Designing a minibinder against a RelE/ParE family toxin

The chemical problem here is to cover a surface where greasy and charged groups lie side by side. The target, a type II toxin-antitoxin system RelE/ParE family toxin from Actinomycetes, presents hydrophobic side chains among arginines, lysines and glutamates. Burying the former is generally favorable, while burying a charge without a partner is costly. All structures and outcomes below are computed predictions, untested by experiment.

Target sequence: MTAFARVVLPAHVREQIKAVTDPAVLKAVVQALMMIEENLEFGVPLGTNDVTGDLRGCRKVYVDAPGPDKPRYRLVYWLSPSEAMPRKARVLAFGERRGLRAYDLAVGSYNADRLSQGQPPVEQLSDAELGLTD

Starting binder, 79 residues: SRRRRERKRERIRRLLEELDEAYEETFPDFPDDDDDIDLGTFFEELFDDFPRPFYGGDGDFDAIFRLFRRYVRRLRRLA

Predicted structure:
């Protein structure tokens, strides 16, 4: 029933992931990417934030090796071309959860991806146009 | 241990071939960007670049292999 979105990874995201050489983290990244691909509602929706910018239409997943501590890493992706037509899960950024690094990288990548696909900047769209309700 | 690793590589290669077939059946006209790669190709890239960490415990490779195999089967059900 749930539509299947193909995960795709641009070169800069692959380099961000490979910068982490801990095999337990790399395994967790692969598992998270598989979960993103098989479950369109797996990631947590993002919104607009004065500090990080506008990430409406994007989702995040926390990533780390199993354990009791808070996860160290964050993946940010969007369902392209929209949440209403989720053909691809395009990964925008991967980085440490602390310091907002992944969000900063994602904002730039997200608007560039939308432009390359002929879509307006996210700041010009309503939640309905992004496939977000409520 | 070398022979065991070589058999695991061959099994992954076969699964990647099955994945490519399943993707073509499921998304025959879906356009791709030149810079993007799919999850299966990324897994092979990680395996080629970091083989020792993925062999670090007997269970790590087997766990990833099982997840990948389950994923290929799920794609084929969609086709």
């Amino acid at each position: 029933m749930t539509a299947f979105a193909r995960v795709v990874l641009p070169a800069h995201v692959r380099e961000q992931i490979k910068a982490v050489t801990d095999p337990a983290v790399l395994k967790a990244v692969v598992q998270a990417l598989m979960m993103i691909e098989e479950n369109l509602e797996f990631g947590v929706p993002l919104g607009t934030n004065d500090v990080t910018g506008d990430l409406r239409g994007c989702r995040k997943v926390y990533v780390d090796a199993p354990g009791p501590d808070k996860p160290r890493y964050r993946l940010v992706y969007w369902l392209s071309p929209s949440e209403a037509m989720p053909r691809k899960a395009r990964v925008l950024a991967f980085g440490e959860r602390r310091g907002l690094r992944a969000y900063d990288l994602a904002v730039g990548s997200y608007n560039a991806d939308r432009l390359s696909q002929g879509q307006p900047p996210v700041e010009q769209l309503s939640d309905a146009e992004l496939g977000l309700t409520d | 241990s070398r022979r065991r690793r070589e058999r695991k590589r061959e099994r992954i290669r076969r699964l990647l071939e099955e994945l490519d077939e399943a993707y073509e059946e499921t998304f025959p006209d879906f356009p791709d960007d030149d810079d993007d790669i799919d999850l299966g190709t990324f897994f092979e890239e990680l395996f080629d670049d970091f083989p020792r960490p993925f062999y670090g415990g007997d269970g790590d490779f087997d766990a990833i292999f099982r997840l990948f195999r389950r994923y290929v089967r799920r794609l084929r059900r969609l086709a």

Each variant is built on and compared with the reference, the best design so far. Mutations are always in the binder. The first reference is the starting design, which has no reliable placement on the target.

The first variant combines Asp36 to Asn and Phe50 to Met in loops, Phe43 to Trp in helix 2, and Tyr71 to Asp in helix 3. None of the old residues has an assignable contact. The set is predicted to be deleterious. The binder still finds no dependable position, so contacts cannot explain the decline.

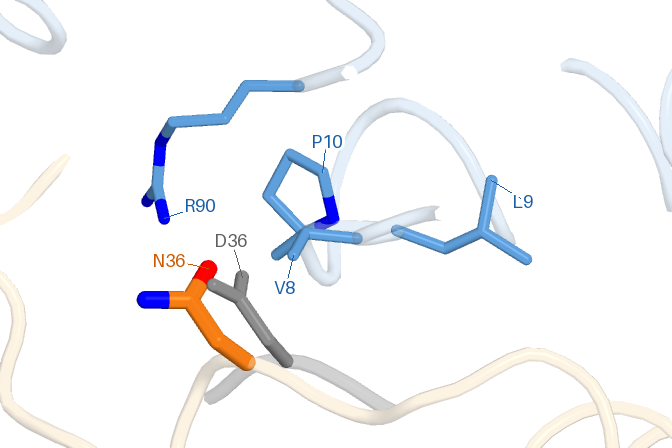
Asp36 to Asn near target Val8, Leu9, Pro10 and Arg90, with the old side chain gray, the new one orange and target residues blue. Here and below, any dashes link polar atoms that lie close in one sampled model; the text goes by what most predictions agree on, which may be fewer bonds.

Asp35 to Val, Asp36 to Ile and Ile37 to Arg next rewrite a loop, alongside Glu45 to Tyr in helix 2, again with no known contacts to lose. This variant is predicted to bind worse. It removes three negative charges and adds a positive one, but its placement is too uncertain to tie the result to that.

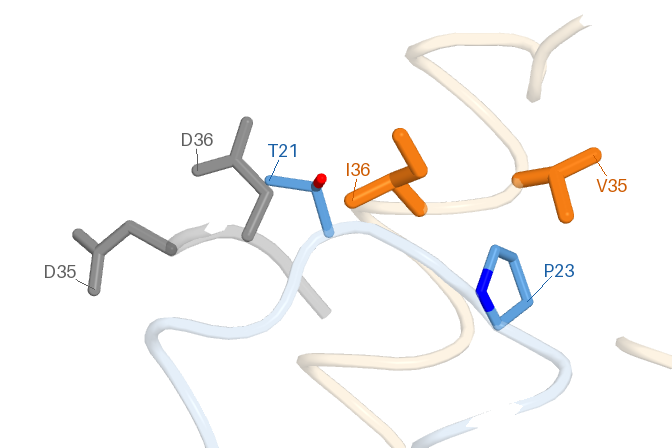
Asp35 to Val and Asp36 to Ile near target Thr21 and Pro23, with the old binder overlaid on the new pose.

Asp34 to Pro stiffens the same loop at a residue with no established partner. The mutation is predicted to be neutral. Pro34 makes no lasting contact with the target, and the starting design remains the reference.

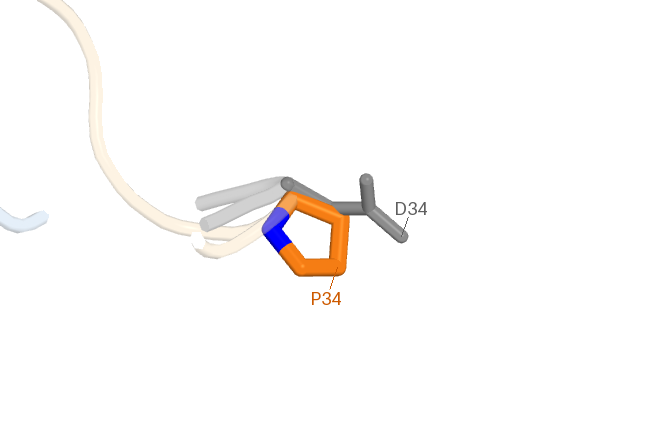
Asp34 to Pro, with no target residue close enough to draw.

Phe27 to Tyr, in a loop, comes with Ala63 to Val in helix 3; neither old residue has a defined contact. The pair is predicted to be beneficial and becomes the reference. The binder now settles into place, with Tyr27 against target Phe4 and Arg6, and Val63 against target Lys27. The added hydroxyl may suit a partly polar patch, and valine offers more surface to the lysine's hydrocarbon stem, but their contributions cannot be separated.

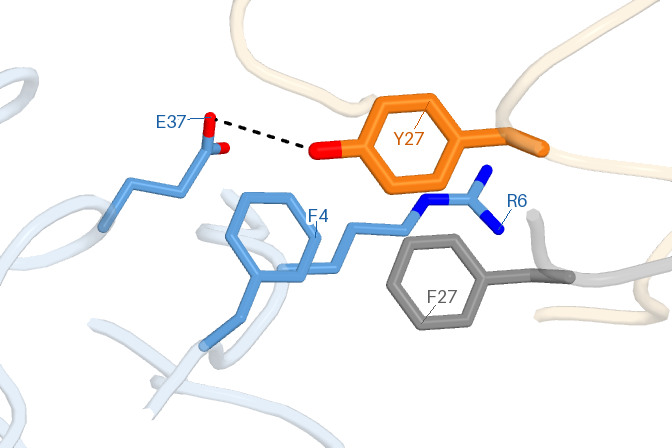
Phe27 to Tyr with target Phe4, Arg6 and Glu37.

The next mutations are Phe30 to Leu and Leu39 to Lys. Loop residue Phe30 only grazes target Arg6, while Leu39, in helix 2, rests on target Leu33 and Met34 and forms a backbone hydrogen bond with target Val7. Binding is predicted to be much worse, and the placement becomes unreliable. A charge pushed into a hydrophobic patch is a plausible cause, though the lost aromatic ring may also matter.

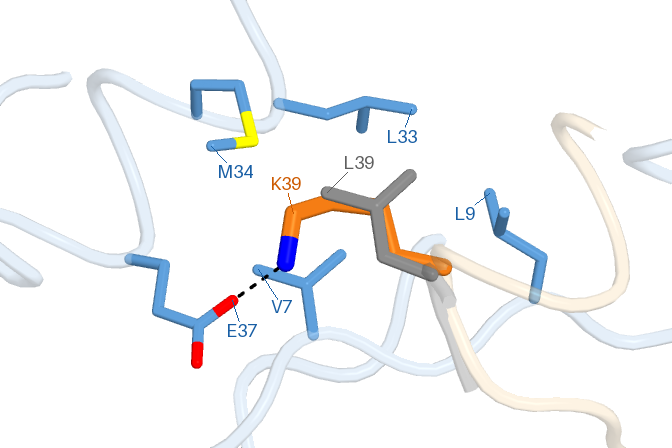
Leu39 to Lys with target Val7, Leu9, Leu33, Met34 and Glu37.

Ile37 to Tyr is paired with Arg74 to Glu. Ile37 hydrogen bonds backbone to backbone with target Leu9 and touches target Arg14; Arg74, in helix 3, forms salt bridges with target Glu37 and Glu38. The combination is predicted to be strongly deleterious. No trustworthy pose remains. Glu74 would face two like charges, and a bulky tyrosine could disturb the backbone pairing, so either may be responsible.

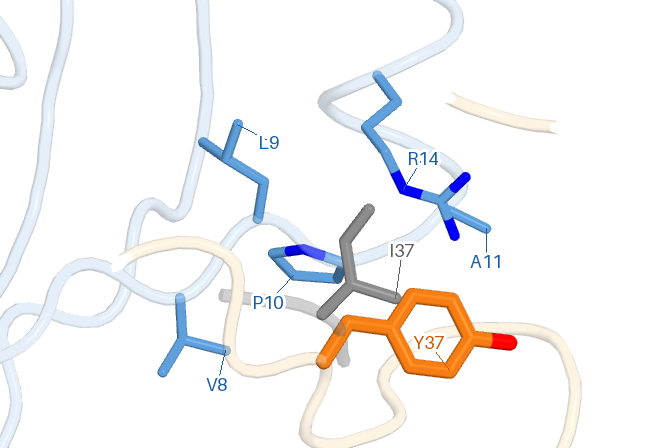
Ile37 to Tyr with target Val8, Leu9, Pro10, Ala11 and Arg14.

Leu39 to Asn revisits the contact with target Leu33 and Met34, together with Leu67 to Ile in helix 3, where the leucine lies across target Lys27, Val30, Gln31 and Met34. This variant is predicted to bind worse, and its position is uncertain. Both polar replacements of Leu39 are consistent with a need for hydrophobic packing, but neither is tested alone, and isoleucine's branching near the backbone may also fit poorly.

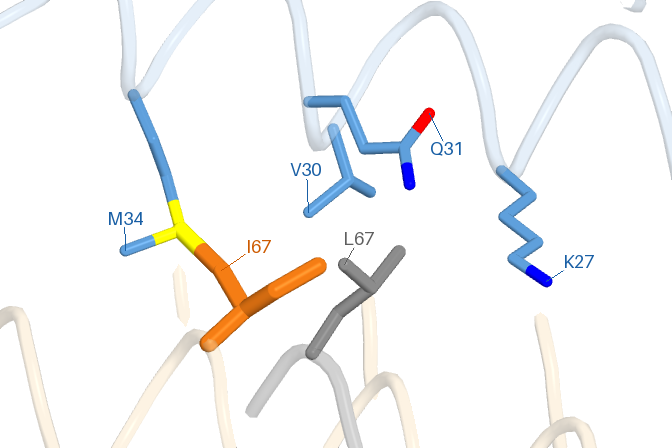
Leu67 to Ile with target Lys27, Val30, Gln31 and Met34.

In another variant, Tyr23 to Glu accompanies Phe42 to Met. Tyr23, in helix 1, brushes target Arg6, and Phe42, in helix 2, sits against target Leu9, Arg14 and Ile17. A large deleterious effect is predicted, with loss of the defined pose. Flexible methionine may fill that patch less well, and a glutamate near an arginine evidently guarantees no gain.

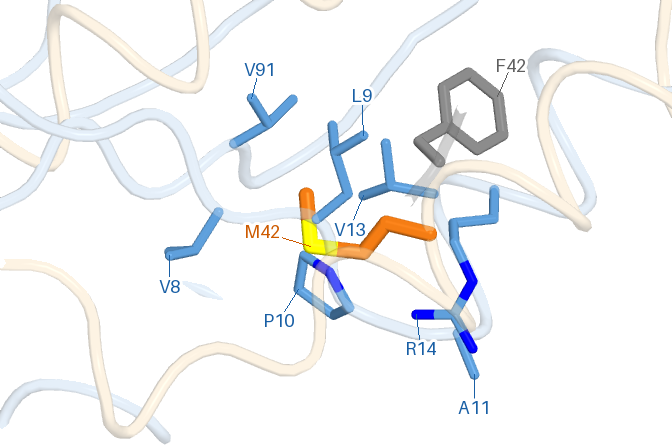
Phe42 to Met near target Leu9, Val13 and Arg14, with the variant overlaid on the earlier pose.

Leu78 to Phe alters the end of helix 3, where the leucine contacts target Phe4. On its own, this mutation is predicted to be deleterious. The binder no longer docks convincingly. Two aromatic rings can pack well, but here the larger, flatter side chain perhaps lacks room.

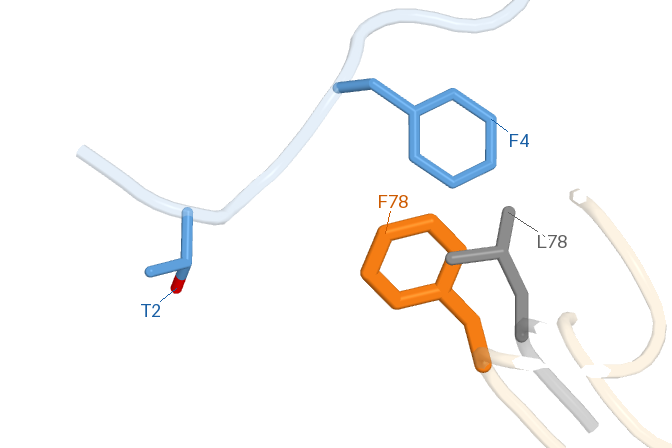
Leu78 to Phe with target Thr2 and Phe4.

Phe42 to Ser is then combined with Tyr71 to His. Phe42 covers target Leu9, Arg14 and Ile17, while Tyr71 leans on target Met34 and Glu37 and hydrogen bonds to the latter. The variant is predicted to bind far worse and has no dependable placement. Serine would leave the hydrophobic patch bare, and the shorter histidine may miss the glutamate.

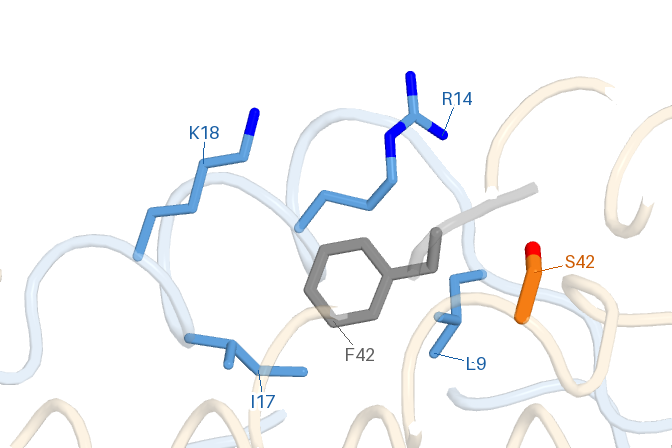
Phe42 to Ser near target Leu9, Arg14, Ile17 and Lys18, with the variant overlaid on the earlier pose.

Arg74 to Met replaces the residue that pairs with target Glu37 and Glu38. The mutation is predicted to be beneficial, giving a new reference. Met74 lies against both glutamates and also reaches target Met34. Elsewhere, binder Arg77 picks up a salt bridge with Glu38, and binder Tyr23 and Phe42 gain packing on target Arg6 and Lys18 respectively, though binder Asp35 loses a backbone hydrogen bond to target Arg14. Exposed salt bridges often contribute little because water competes for the charges, so nonpolar packing may be worth more here.

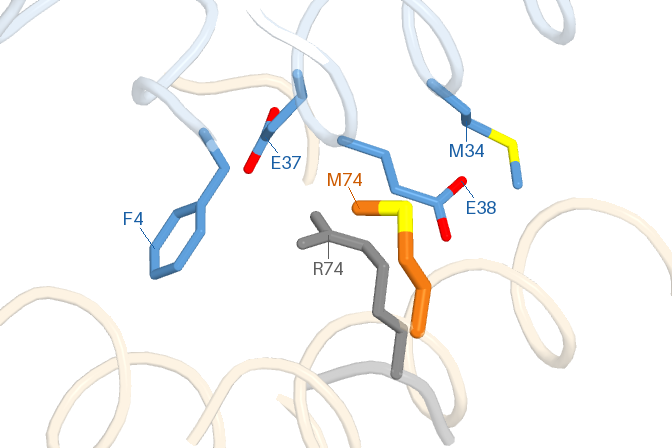
Arg74 to Met with target Phe4, Met34, Glu37 and Glu38.

Phe54 to Leu shrinks a loop residue that rests on target Val20 and Thr21. The variant is predicted to bind better and takes over as the reference. Leu54 only skims target Lys18, while binder Asp35 regains its bond to target Arg14. The reduced local contact does not explain the gain; the smaller residue may let the binder seat differently.

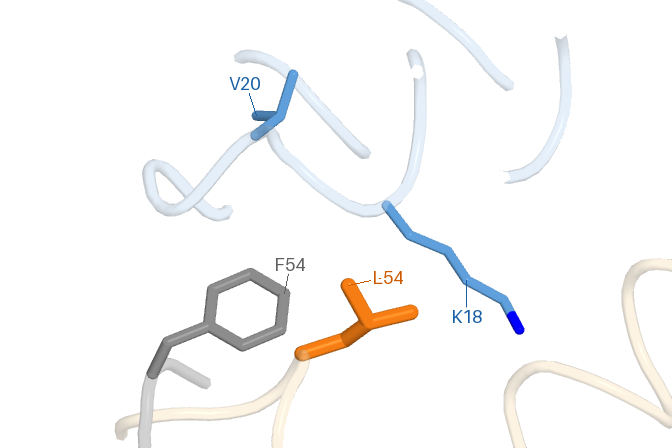
Phe54 to Leu near target Lys18 and Val20, with the old binder overlaid on the new pose.

Arg66 to Glu reverses a charge in helix 3 at a position with no persistent target contact. The prediction is deleterious. Glu66 also stays clear of the target, so any cause is probably indirect, such as altered charge balance within the binder.

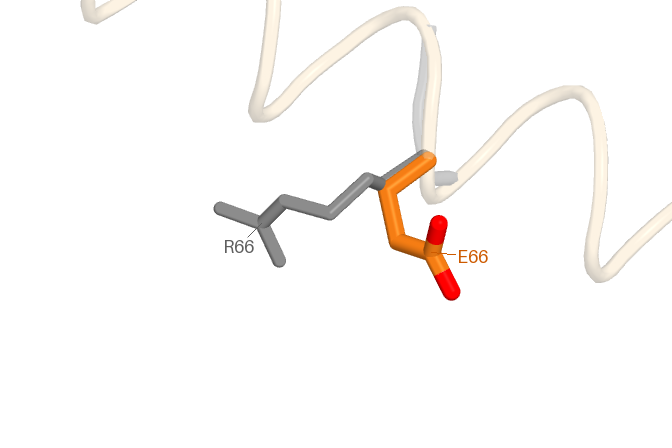
Arg66 to Glu, with no target residue close enough to draw.

Ile37 to Val, Asp38 to Gly, Phe42 to Leu and Asp60 to Met arrive together. On the target, Ile37 contacts Leu9 and Arg14, Asp38 forms a salt bridge with Arg6, Phe42 touches Leu9, Arg14, Ile17 and Lys18, and Asp60, in helix 3, meets Pro23. The set is predicted to be beneficial, and all four are carried forward.

Val37 keeps the backbone bond to target Leu9, Gly38 makes only glancing contacts, Leu42 retains all its partners but Lys18, and Met60 extends to target Leu26. Binder Asp36 gains a backbone hydrogen bond to target Arg6 and a salt bridge with target Lys88. Binder Leu39 gains packing on target Leu9 but loses its bond to target Val7, and the bond from binder Asp35 disappears again. A reseated loop and wider hydrophobic coverage could both help, but no single mutation can take the credit.

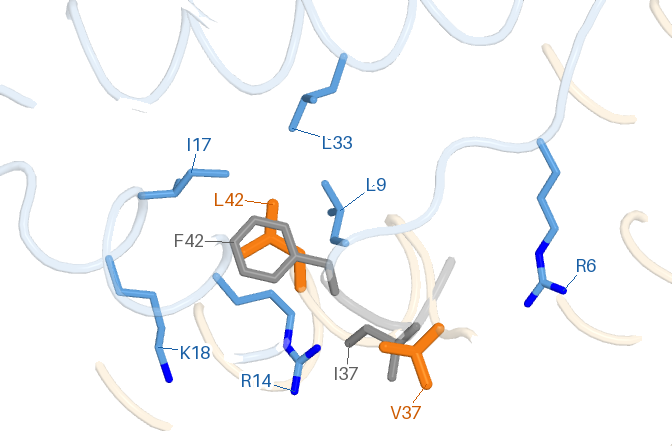
Phe42 to Leu and Ile37 to Val with target Arg6, Leu9, Arg14, Ile17, Lys18 and Leu33.

Met74 to Arg restores the original residue where methionine packs against target Met34, Glu37 and Glu38. The reversion is predicted to bind much worse. Arg74 forms a salt bridge with Glu38 but gives up the packing, and hydrogen bonds vanish from binder Tyr23 and Asp36 to target Arg6, and from binder Tyr27 to target Glu37. Methionine is thus favored over arginine in two backgrounds, probably because its fit also helps seat the surrounding interface.

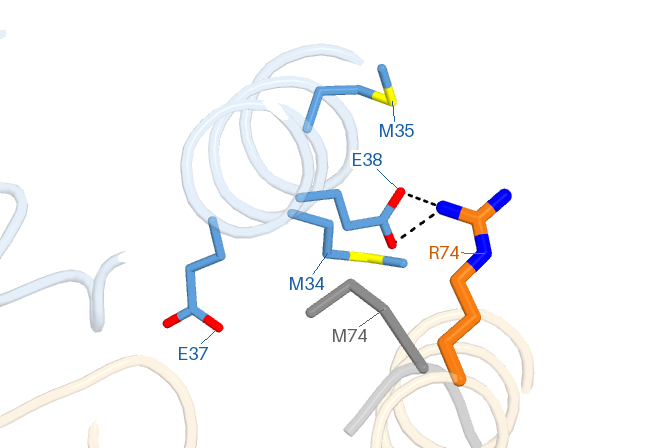
Met74 to Arg with target Met34, Met35, Glu37 and Glu38.

Arg70 to Leu changes a helix 3 residue that lightly touches target Gln31 and Met34. Worse binding is predicted. Leu70 just reaches Met34, while binder Phe30 loses contact with target Lys88 and binder Asp36 loses its bond to target Arg6. At this peripheral position, leucine seems to bury too little to be useful.

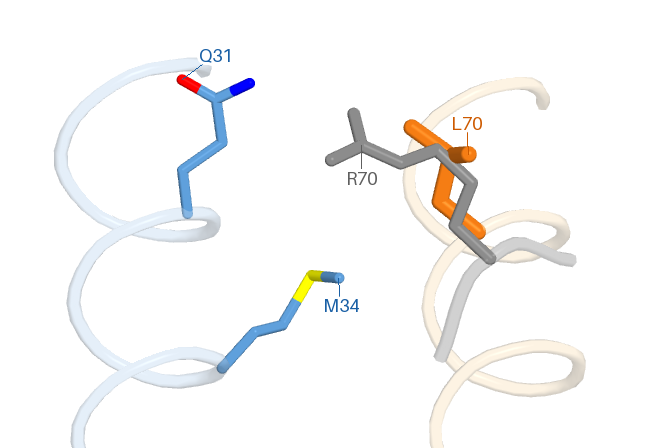
Arg70 to Leu with target Gln31 and Met34.

The best design overall carries Phe27 to Tyr, Ile37 to Val, Asp38 to Gly, Phe42 to Leu, Phe54 to Leu, Asp60 to Met, Ala63 to Val and Arg74 to Met. It is predicted to bind far better than the start, with a confidently modelled interface.

Final sequence: SRRRRERKRERIRRLLEELDEAYEETYPDFPDDDDDVGLGTLFEELFDDFPRPLYGGDGMFDVIFRLFRRYVRMLRRLA

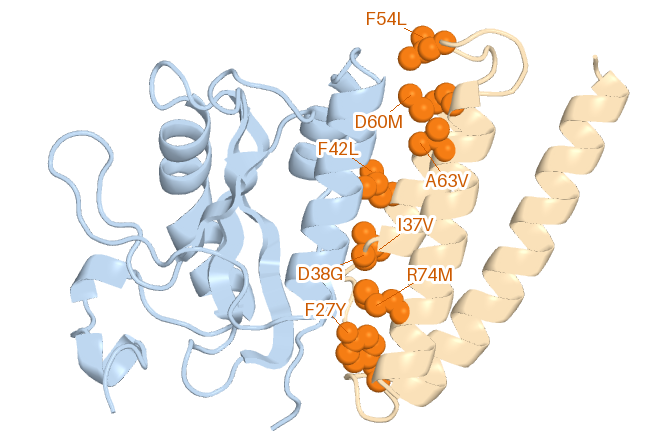
The final complex, with the target pale blue, the binder pale orange and side chains that differ from the start as orange spheres.

For this target, the predictions favor a hydrophobic core of moderately sized side chains. Binder Leu39 and Leu42 cover target Leu9, Ile17, Leu33 and Met34, while binder Met60, Val63 and Leu67 follow the target helix from Pro23 to Gln31. The best isolated evidence supports methionine at binder position 74 and leucine over phenylalanine at 54 and 78.

Around that core, the modelled interface uses binder Tyr23, Tyr27 and Tyr71 to combine packing with hydrogen bonds to target Arg6 and Glu37, and binder Val37 to pair backbones with target Leu9. Acidic side chains meet the basic rim: binder Asp36 faces target Lys88 and Arg90, and binder Glu45 and Asp49 serve the target's Arg14 and Lys18 patch.

The predictions argue against arginine at binder position 74, despite its salt bridges, and against replacing binder Arg66 with glutamate or Arg70 with leucine. More tentatively, since these mutations come only in combinations, they disfavor polar residues at 39 and 42, a bulky ring at 37 and a negative charge at 74.